The target was a lipocalin/cytosolic fatty-acid binding domain-containing protein from Bdelloidea.

Target sequence: MSATSGIEKLQGTWEYVDGERFDDYMKEIGVGFALRQSAKLVKPKLIISQNGDRWGLKSESSLKSASYEFTPGTEFDETRLDGENIKSTIRFENDKWVHTMRDKNGKESTVTRWVDDQGQQQIEMKAGNVTARRWYKRAE

Starting minibinder: EFEELLRKFKKHFKEEAENQPDFKDDPNGEEGIDALMAMLADMSPEEGIAFIKRLARRLGIKY

Backbone model:
């Protein structure tokens, strides 16, 4: 993966636009009814940054704010919206941010982020037989 | 006043949730409601009231 590629375009501040099947994805990974109904009402702001070989993501919303930092390829602990502790690894492959997660029961899920031809951040979320998507526009 | 609103909303939210097949099959249903109420309680009263109104409207809850 090229360092001058589309992956560096993910840096910056992003505003939520819309999504599809997010409720199905949250249900598949085990997020409960009350939090799923509430999460559907928020439009998070995302802030993606890099400092050396460390990358960071912050998600800010009225319901909850969360952040993590990582080195690509190195597993780290992450706390999910519902408080569940998961193991996460993020790799950059083919100009995409590929975030794989594993919960304590071994269930796996994948969130993939990239910047499309229109300059929007596209997010694909997969778990089991569920595929969901969300997309963001760059904040100006 | 906000604390009383939260208590009343929790009751109505739980009643509506129990009418949903999705909640009935949710092993974390009660814990999720408690987590939601804690998040709402952590908001300013103005933010919490606005969020409750949006959530109630979405679920058809009168309170």
């Amino acid at each position: 993966m090229s360092a001058t590629s589309g992956i560096e375009k993910l840096q910056g501040t992003w505003e939520y636009v819309d999504g599809e099947r997010f409720d199905d994805y949250m249900k598949e990974i085990g997020v409960g009814f009350a939090l799923r109904q509430s999460a559907k009402l928020v439009k998070p702001k995302l802030i993606i940054s890099q400092n050396g070989d460390r990358w960071g993501l912050k998600s800010e919303s009225s319901l909850k704010s969360a952040s993590y930092e990582f080195t690509p390829g190195t597993e780290f602990d992450e706390t999910r919206l519902d408080g569940e502790n998961i193991k996460s690894t993020i790799r950059f492959e083919n100009d995409k941010w590929v975030h794989t997660m594993r919960d304590k029961n071994g269930k796996e899920s994948t969130v993939t982020r990239w910047v499309d031809d229109q300059g929007q951040q596209q997010i694909e979320m997969k778990a089991g037989n569920v595929t969901a998507r969300r997309w963001y526009k760059r904040a100006e | 006043e906000f604390e009383e609103l939260l208590r009343k909303f929790k009751k109505h939210f739980k009643e509506e949730a129990e009418n949903q097949p999705d909640f009935k099959d949710d092993p974390n249903g009660e814990e999720g409601i408690d987590a939601l109420m804690a998040m709402l309680a952590d908001m300013s009263p103005e933010e919490g009231i606005a969020f409750i109104k949006r959530l109630a409207r979405r679920l058809g809850i009168k309170y």

All structures were computed models of the binder with its target, so every binding outcome is a prediction, not a measurement.

The first design made the replacement A35→I in binder helix 3, where the alanine only grazed target L35. Predicted binding was much weaker, and no reliable pose emerged. The branched side chain may have been too bulky for that spot.

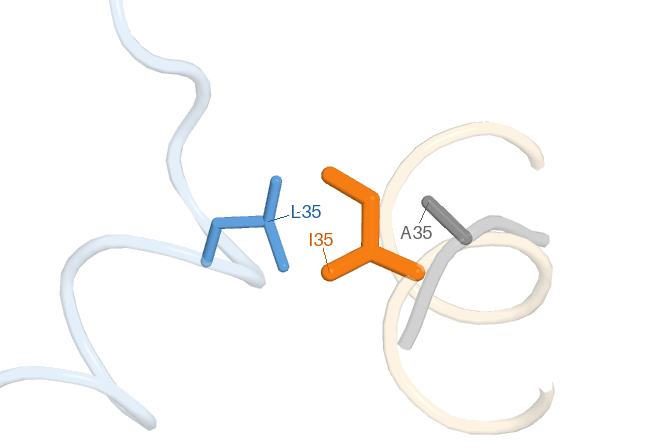
A35→I is overlaid on the earlier pose near target L35, with the old side chain gray, the new one orange and target residues blue. Only one of the repeated predictions is pictured each time, with dashes for its possible hydrogen bonds; some don't hold up in repeat predictions, and the text doesn't count them.

F13→Y + F23→N + D26→N changed residues around target F33. Both phenylalanines had packed against it, F13 also reaching target A34, while D26 had hydrogen-bonded to its backbone and touched target G32. The modelled interaction got far weaker, with no dependable placement. Added polarity around an aromatic ring was a plausible cause, though no single replacement could be blamed.

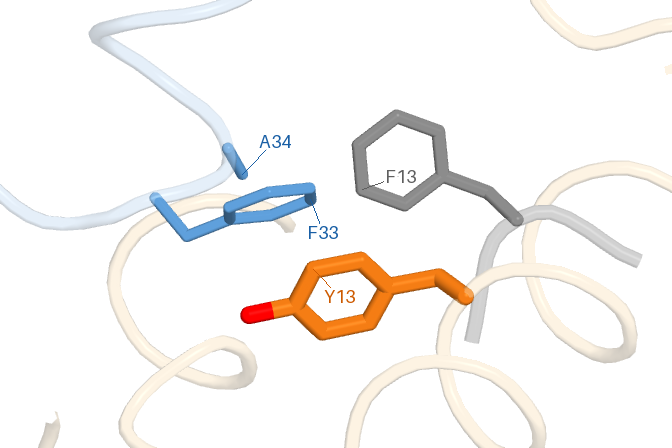
F13→Y is overlaid on the earlier pose beside target F33 and A34.

In F13→Y + M39→V + F51→V, the original residues had touched target F33 and A34 (F13), L35 and L63 (M39), and S38, L41, V42 and L63 (F51). This design was expected to be a much weaker binder, and its pose was uncertain. The short valines may have left hydrophobic surface uncovered, but the tyrosine could also have contributed.

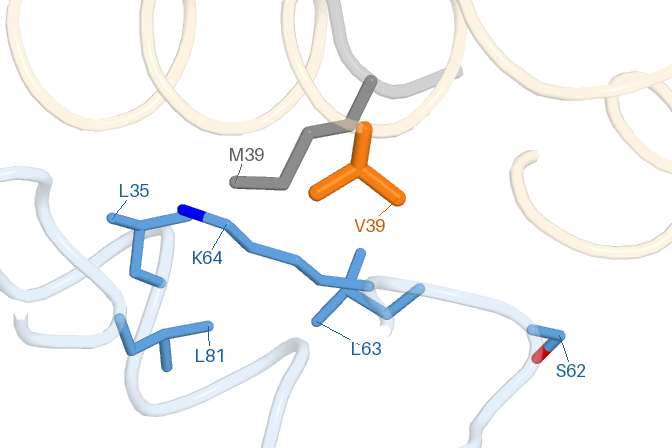
M39→V is overlaid on the earlier pose among target L35, L63, K64 and L81.

Q20→F replaced a loop glutamine that lay against target F33. Predicted binding was much stronger, and this design became the incumbent. F20 kept that contact, probably offering the ring a better nonpolar partner. Binder D26 gained a salt bridge to target R36, and binder N28 touched target G30 and hydrogen-bonded to its backbone. Binder A17 and F51 lost contact with target F33 and V42, respectively.

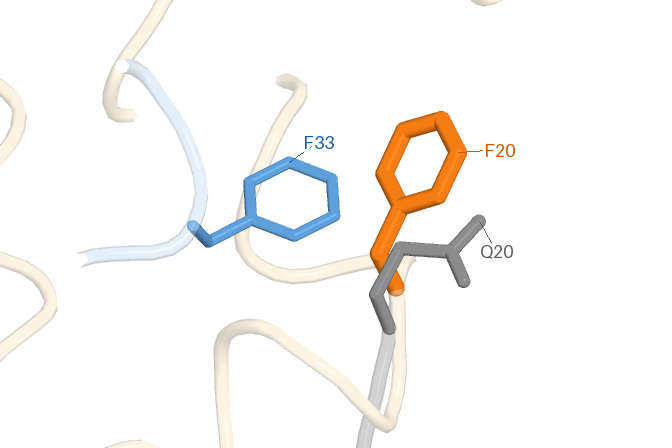
Q20→F is shown beside target F33.

D22→T + R58→I + L59→G altered helices 2 and 4 of the incumbent. D22 had formed salt bridges with target K27 and R36 and touched F33, while sitting near the target's like-charged D23. R58 had rested on target K40 and L41, and L59 on F33 and Q37. Modelled binding weakened sharply, leaving no credible pose. Any relief from charge repulsion was presumably outweighed by lost salt bridges and packing.

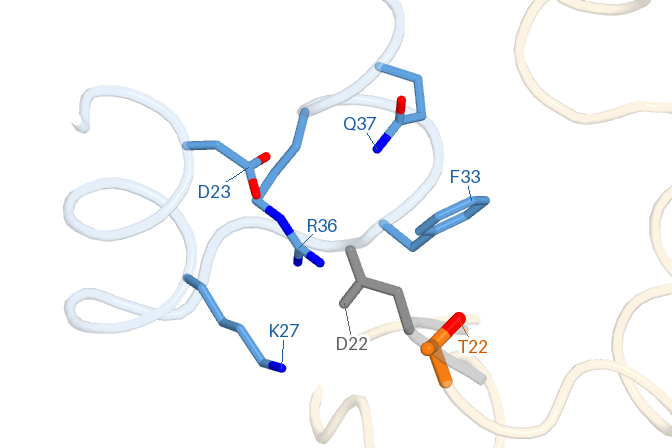
D22→T is overlaid on the earlier pose near target K27, F33 and R36.

F13→W + F23→Y + L55→M changed two neighbors of target F33 and a leucine that touched target Q37 and L41. The result was expected to be a far weaker binder. W13 and M55 made similar contacts to their predecessors, but Y23 had no steady partner. Binder P21, D22 and D26 gained packing, while A35, L36 and M39 in helix 3 lost some, suggesting a less favorable seating.

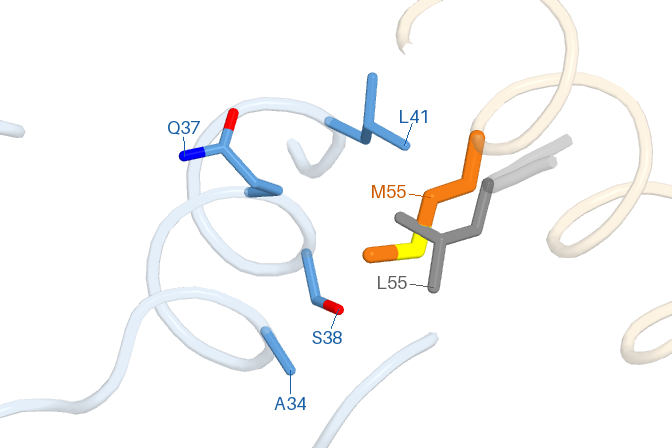
L55→M is shown with target A34, Q37, S38 and L41.

Of the positions in E15→K + M39→L + D42→E, only M39 had steadily touched the target, at L35, L63, K64 and L81. The modelled interaction got stronger, so all three replacements joined F20 in the new incumbent. L39 kept those partners except L35, while K15 and E42 made no lasting contact. The less flexible leucine may have suited this patch, but the contacts did not explain the gain or assign it to one replacement.

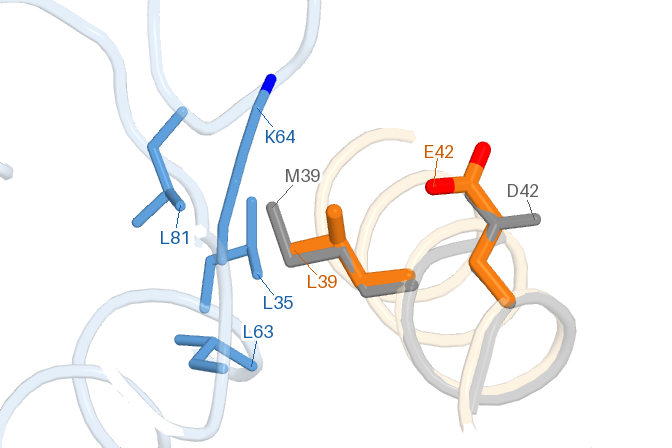
M39→L and D42→E are shown with target L35, L63, K64 and L81.

F20→M + F23→M + D26→M replaced two rings that packed on target F33 and the aspartate that bonded to its backbone and paired with target R36. Predicted binding was far weaker than the incumbent's, and the pose was unresolved. Methionine could supply neither aromatic packing nor negative charge, and either loss may have mattered.

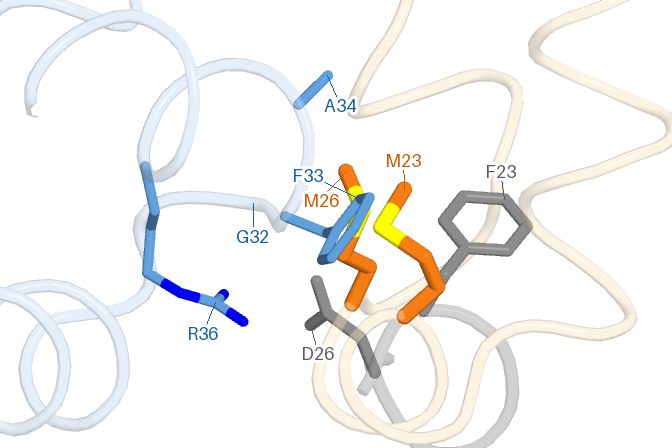
D26→M and F23→M are overlaid on the earlier pose near target F33 and R36.

Before L36→E + R54→F + L55→Y, L36 had touched target A34 and L35, and L55 target Q37 and L41. R54 had packed on target L41 and hydrogen-bonded to its backbone. A much weaker binder was expected, with no trustworthy pose. Charge on a nonpolar patch, a lost hydrogen bond and crowding by the rings were all possible causes.

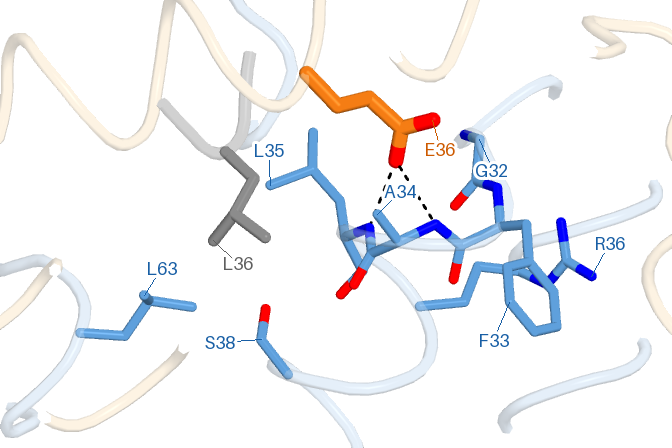
L36→E is shown near target A34, L35 and L63.

D22→Y changed only the aspartate that paired with target K27 and R36. The modelled interaction became far weaker and had no settled geometry. Those basic residues apparently needed a negative partner more than nearby target F33 needed another ring.

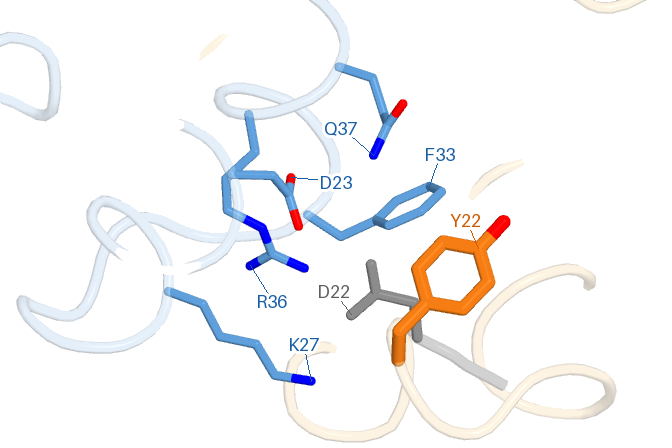
D22→Y is overlaid on the earlier pose near target K27, F33 and R36.

R54→L replaced the arginine that met both the side chain and backbone of target L41. Binding was predicted to be much weaker, and the binder could not be placed reliably. Leucine's side chain cannot donate a hydrogen bond, which suggested that hydrophobic packing alone was insufficient here.

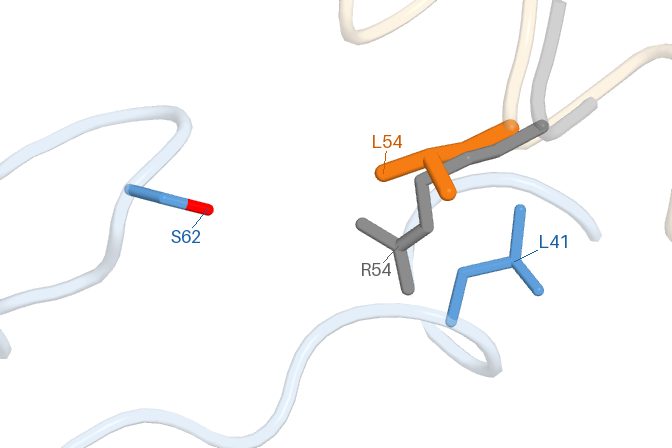
R54→L is shown with target L41 and S62.

N28→S + R54→G + R58→I involved the loop asparagine bonded to the backbone of target G30 and both arginines lying against target L41. This design was expected to bind far more weakly, and its pose was doubtful. Losing R54 might have been enough, given the leucine result, so the other replacements could not be judged.

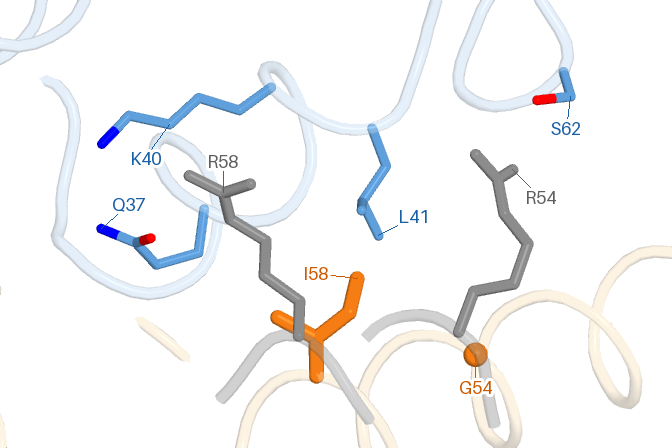
R58→I and R54→G are overlaid on the earlier pose near target K40 and L41.

D34→E lengthened an acidic side chain in binder helix 3 that had no steady target contact. Predicted binding was essentially unchanged, and the incumbent stayed. E34 also remained clear of the target, probably explaining why the same charge on a longer chain mattered so little.

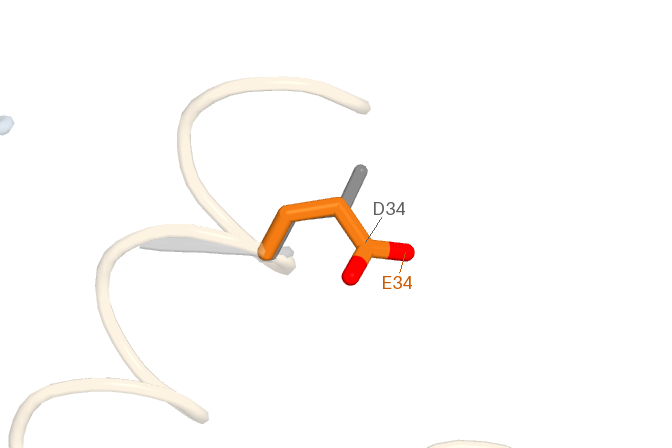
D34→E is shown, with no target residue close enough to draw.

D26→E + L36→G + R54→M altered the binder's links to target F33 and R36 (D26), A34 and L35 (L36), and L41 (R54). The modelled interaction was much weaker, without a convincing pose. Glutamate kept the charge but changed its reach, glycine removed packing and could loosen the helix, and methionine lacked arginine's hydrogen-bond donors. Any of these may have contributed.

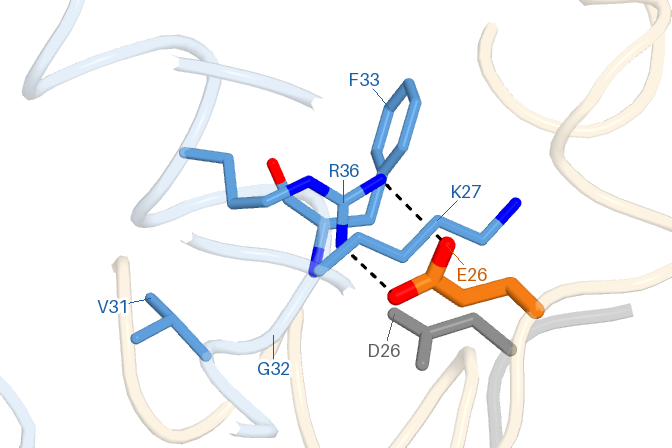
D26→E is shown near target K27, F33 and R36.

D22→M put a flexible, neutral side chain in place of the aspartate bridging target K27 and R36. Predicted binding fell steeply, and no pose was well supported. Since slender methionine fared as poorly as tyrosine, lost charge seemed a likelier cause than ring bulk.

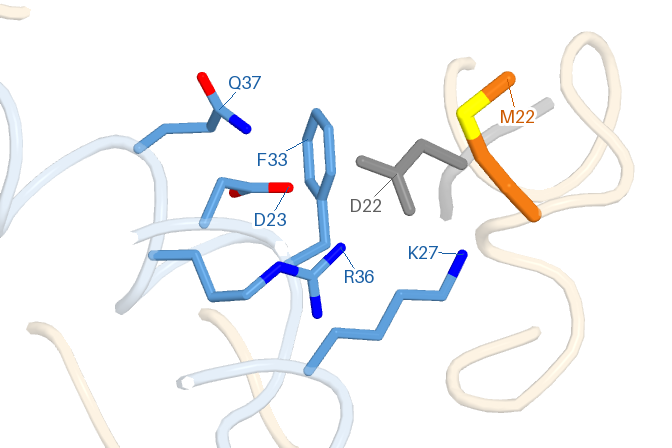
D22→M is overlaid on the earlier pose near target K27, F33 and R36.

D22→Y + F23→Y + R58→H changed that same aspartate, a ring on target F33, and the arginine against target K40 and L41. It was expected to be a much weaker binder. Y22 merely packed on target K27, Y23 still touched F33, and H58 touched L41 and hydrogen-bonded to Q37. Binder E16 and L39 gained contact with target F33 and L35, respectively, but F20 left F33 and D26 lost its hydrogen bond and salt bridge. The new contacts apparently could not offset the disrupted network around target F33 and R36.

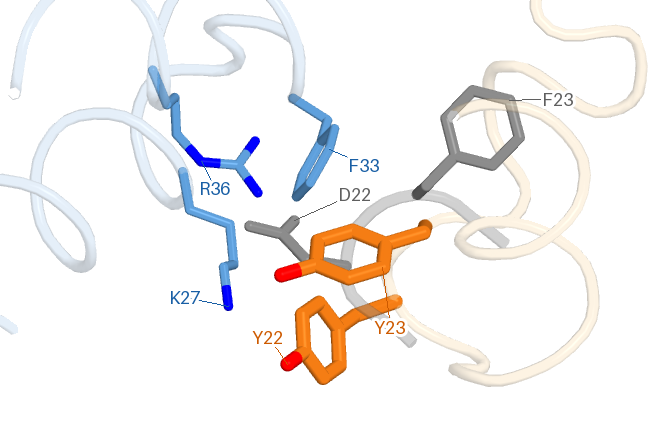
D22→Y and F23→Y are shown near target K27, F33 and R36, with the old binder overlaid on the new pose.

The best design overall carried E15→K + Q20→F + M39→L + D42→E. Its modelled interface was confident, and its predicted binding was much stronger than that of the starting design.

Final minibinder: EFEELLRKFKKHFKKEAENFPDFKDDPNGEEGIDALMALLAEMSPEEGIAFIKRLARRLGIKY

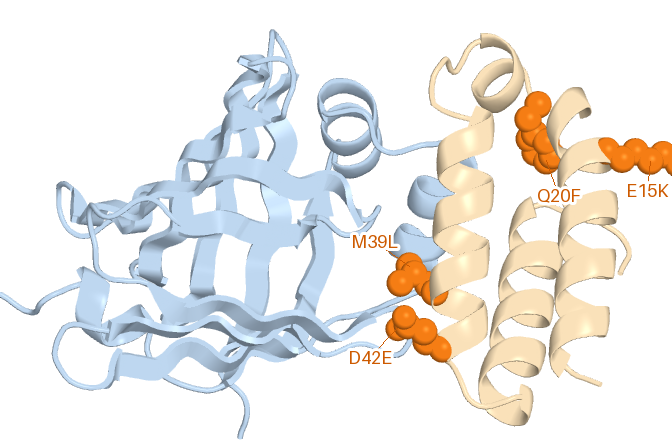
The final complex is shown with the target pale blue, the binder pale orange and side chains that differ from the start as orange spheres.

The predictions favored nonpolar packing around target F33, supplied by binder F20, F23 and L59, with aspartates at binder position 22 for target K27 and R36 and at 26 for R36. They also favored a small residue at binder position 35 and an arginine at 54 to reach the backbone of target L41. Single replacements supported the choices at 20, 22, 35 and 54, while evidence for the rest came from contacts and combined replacements.

Binder F13, L36, L39, M43, F51 and L55 formed the remaining hydrophobic face over target A34, L35, L41, L63 and L81, with binder N28 bonded to target G30 and R58 resting on target K40 and L41. The predictions argued against neutralizing binder D22, making R54 nonpolar or enlarging A35 and, less directly, against shrinking the hydrophobic face or making it more polar.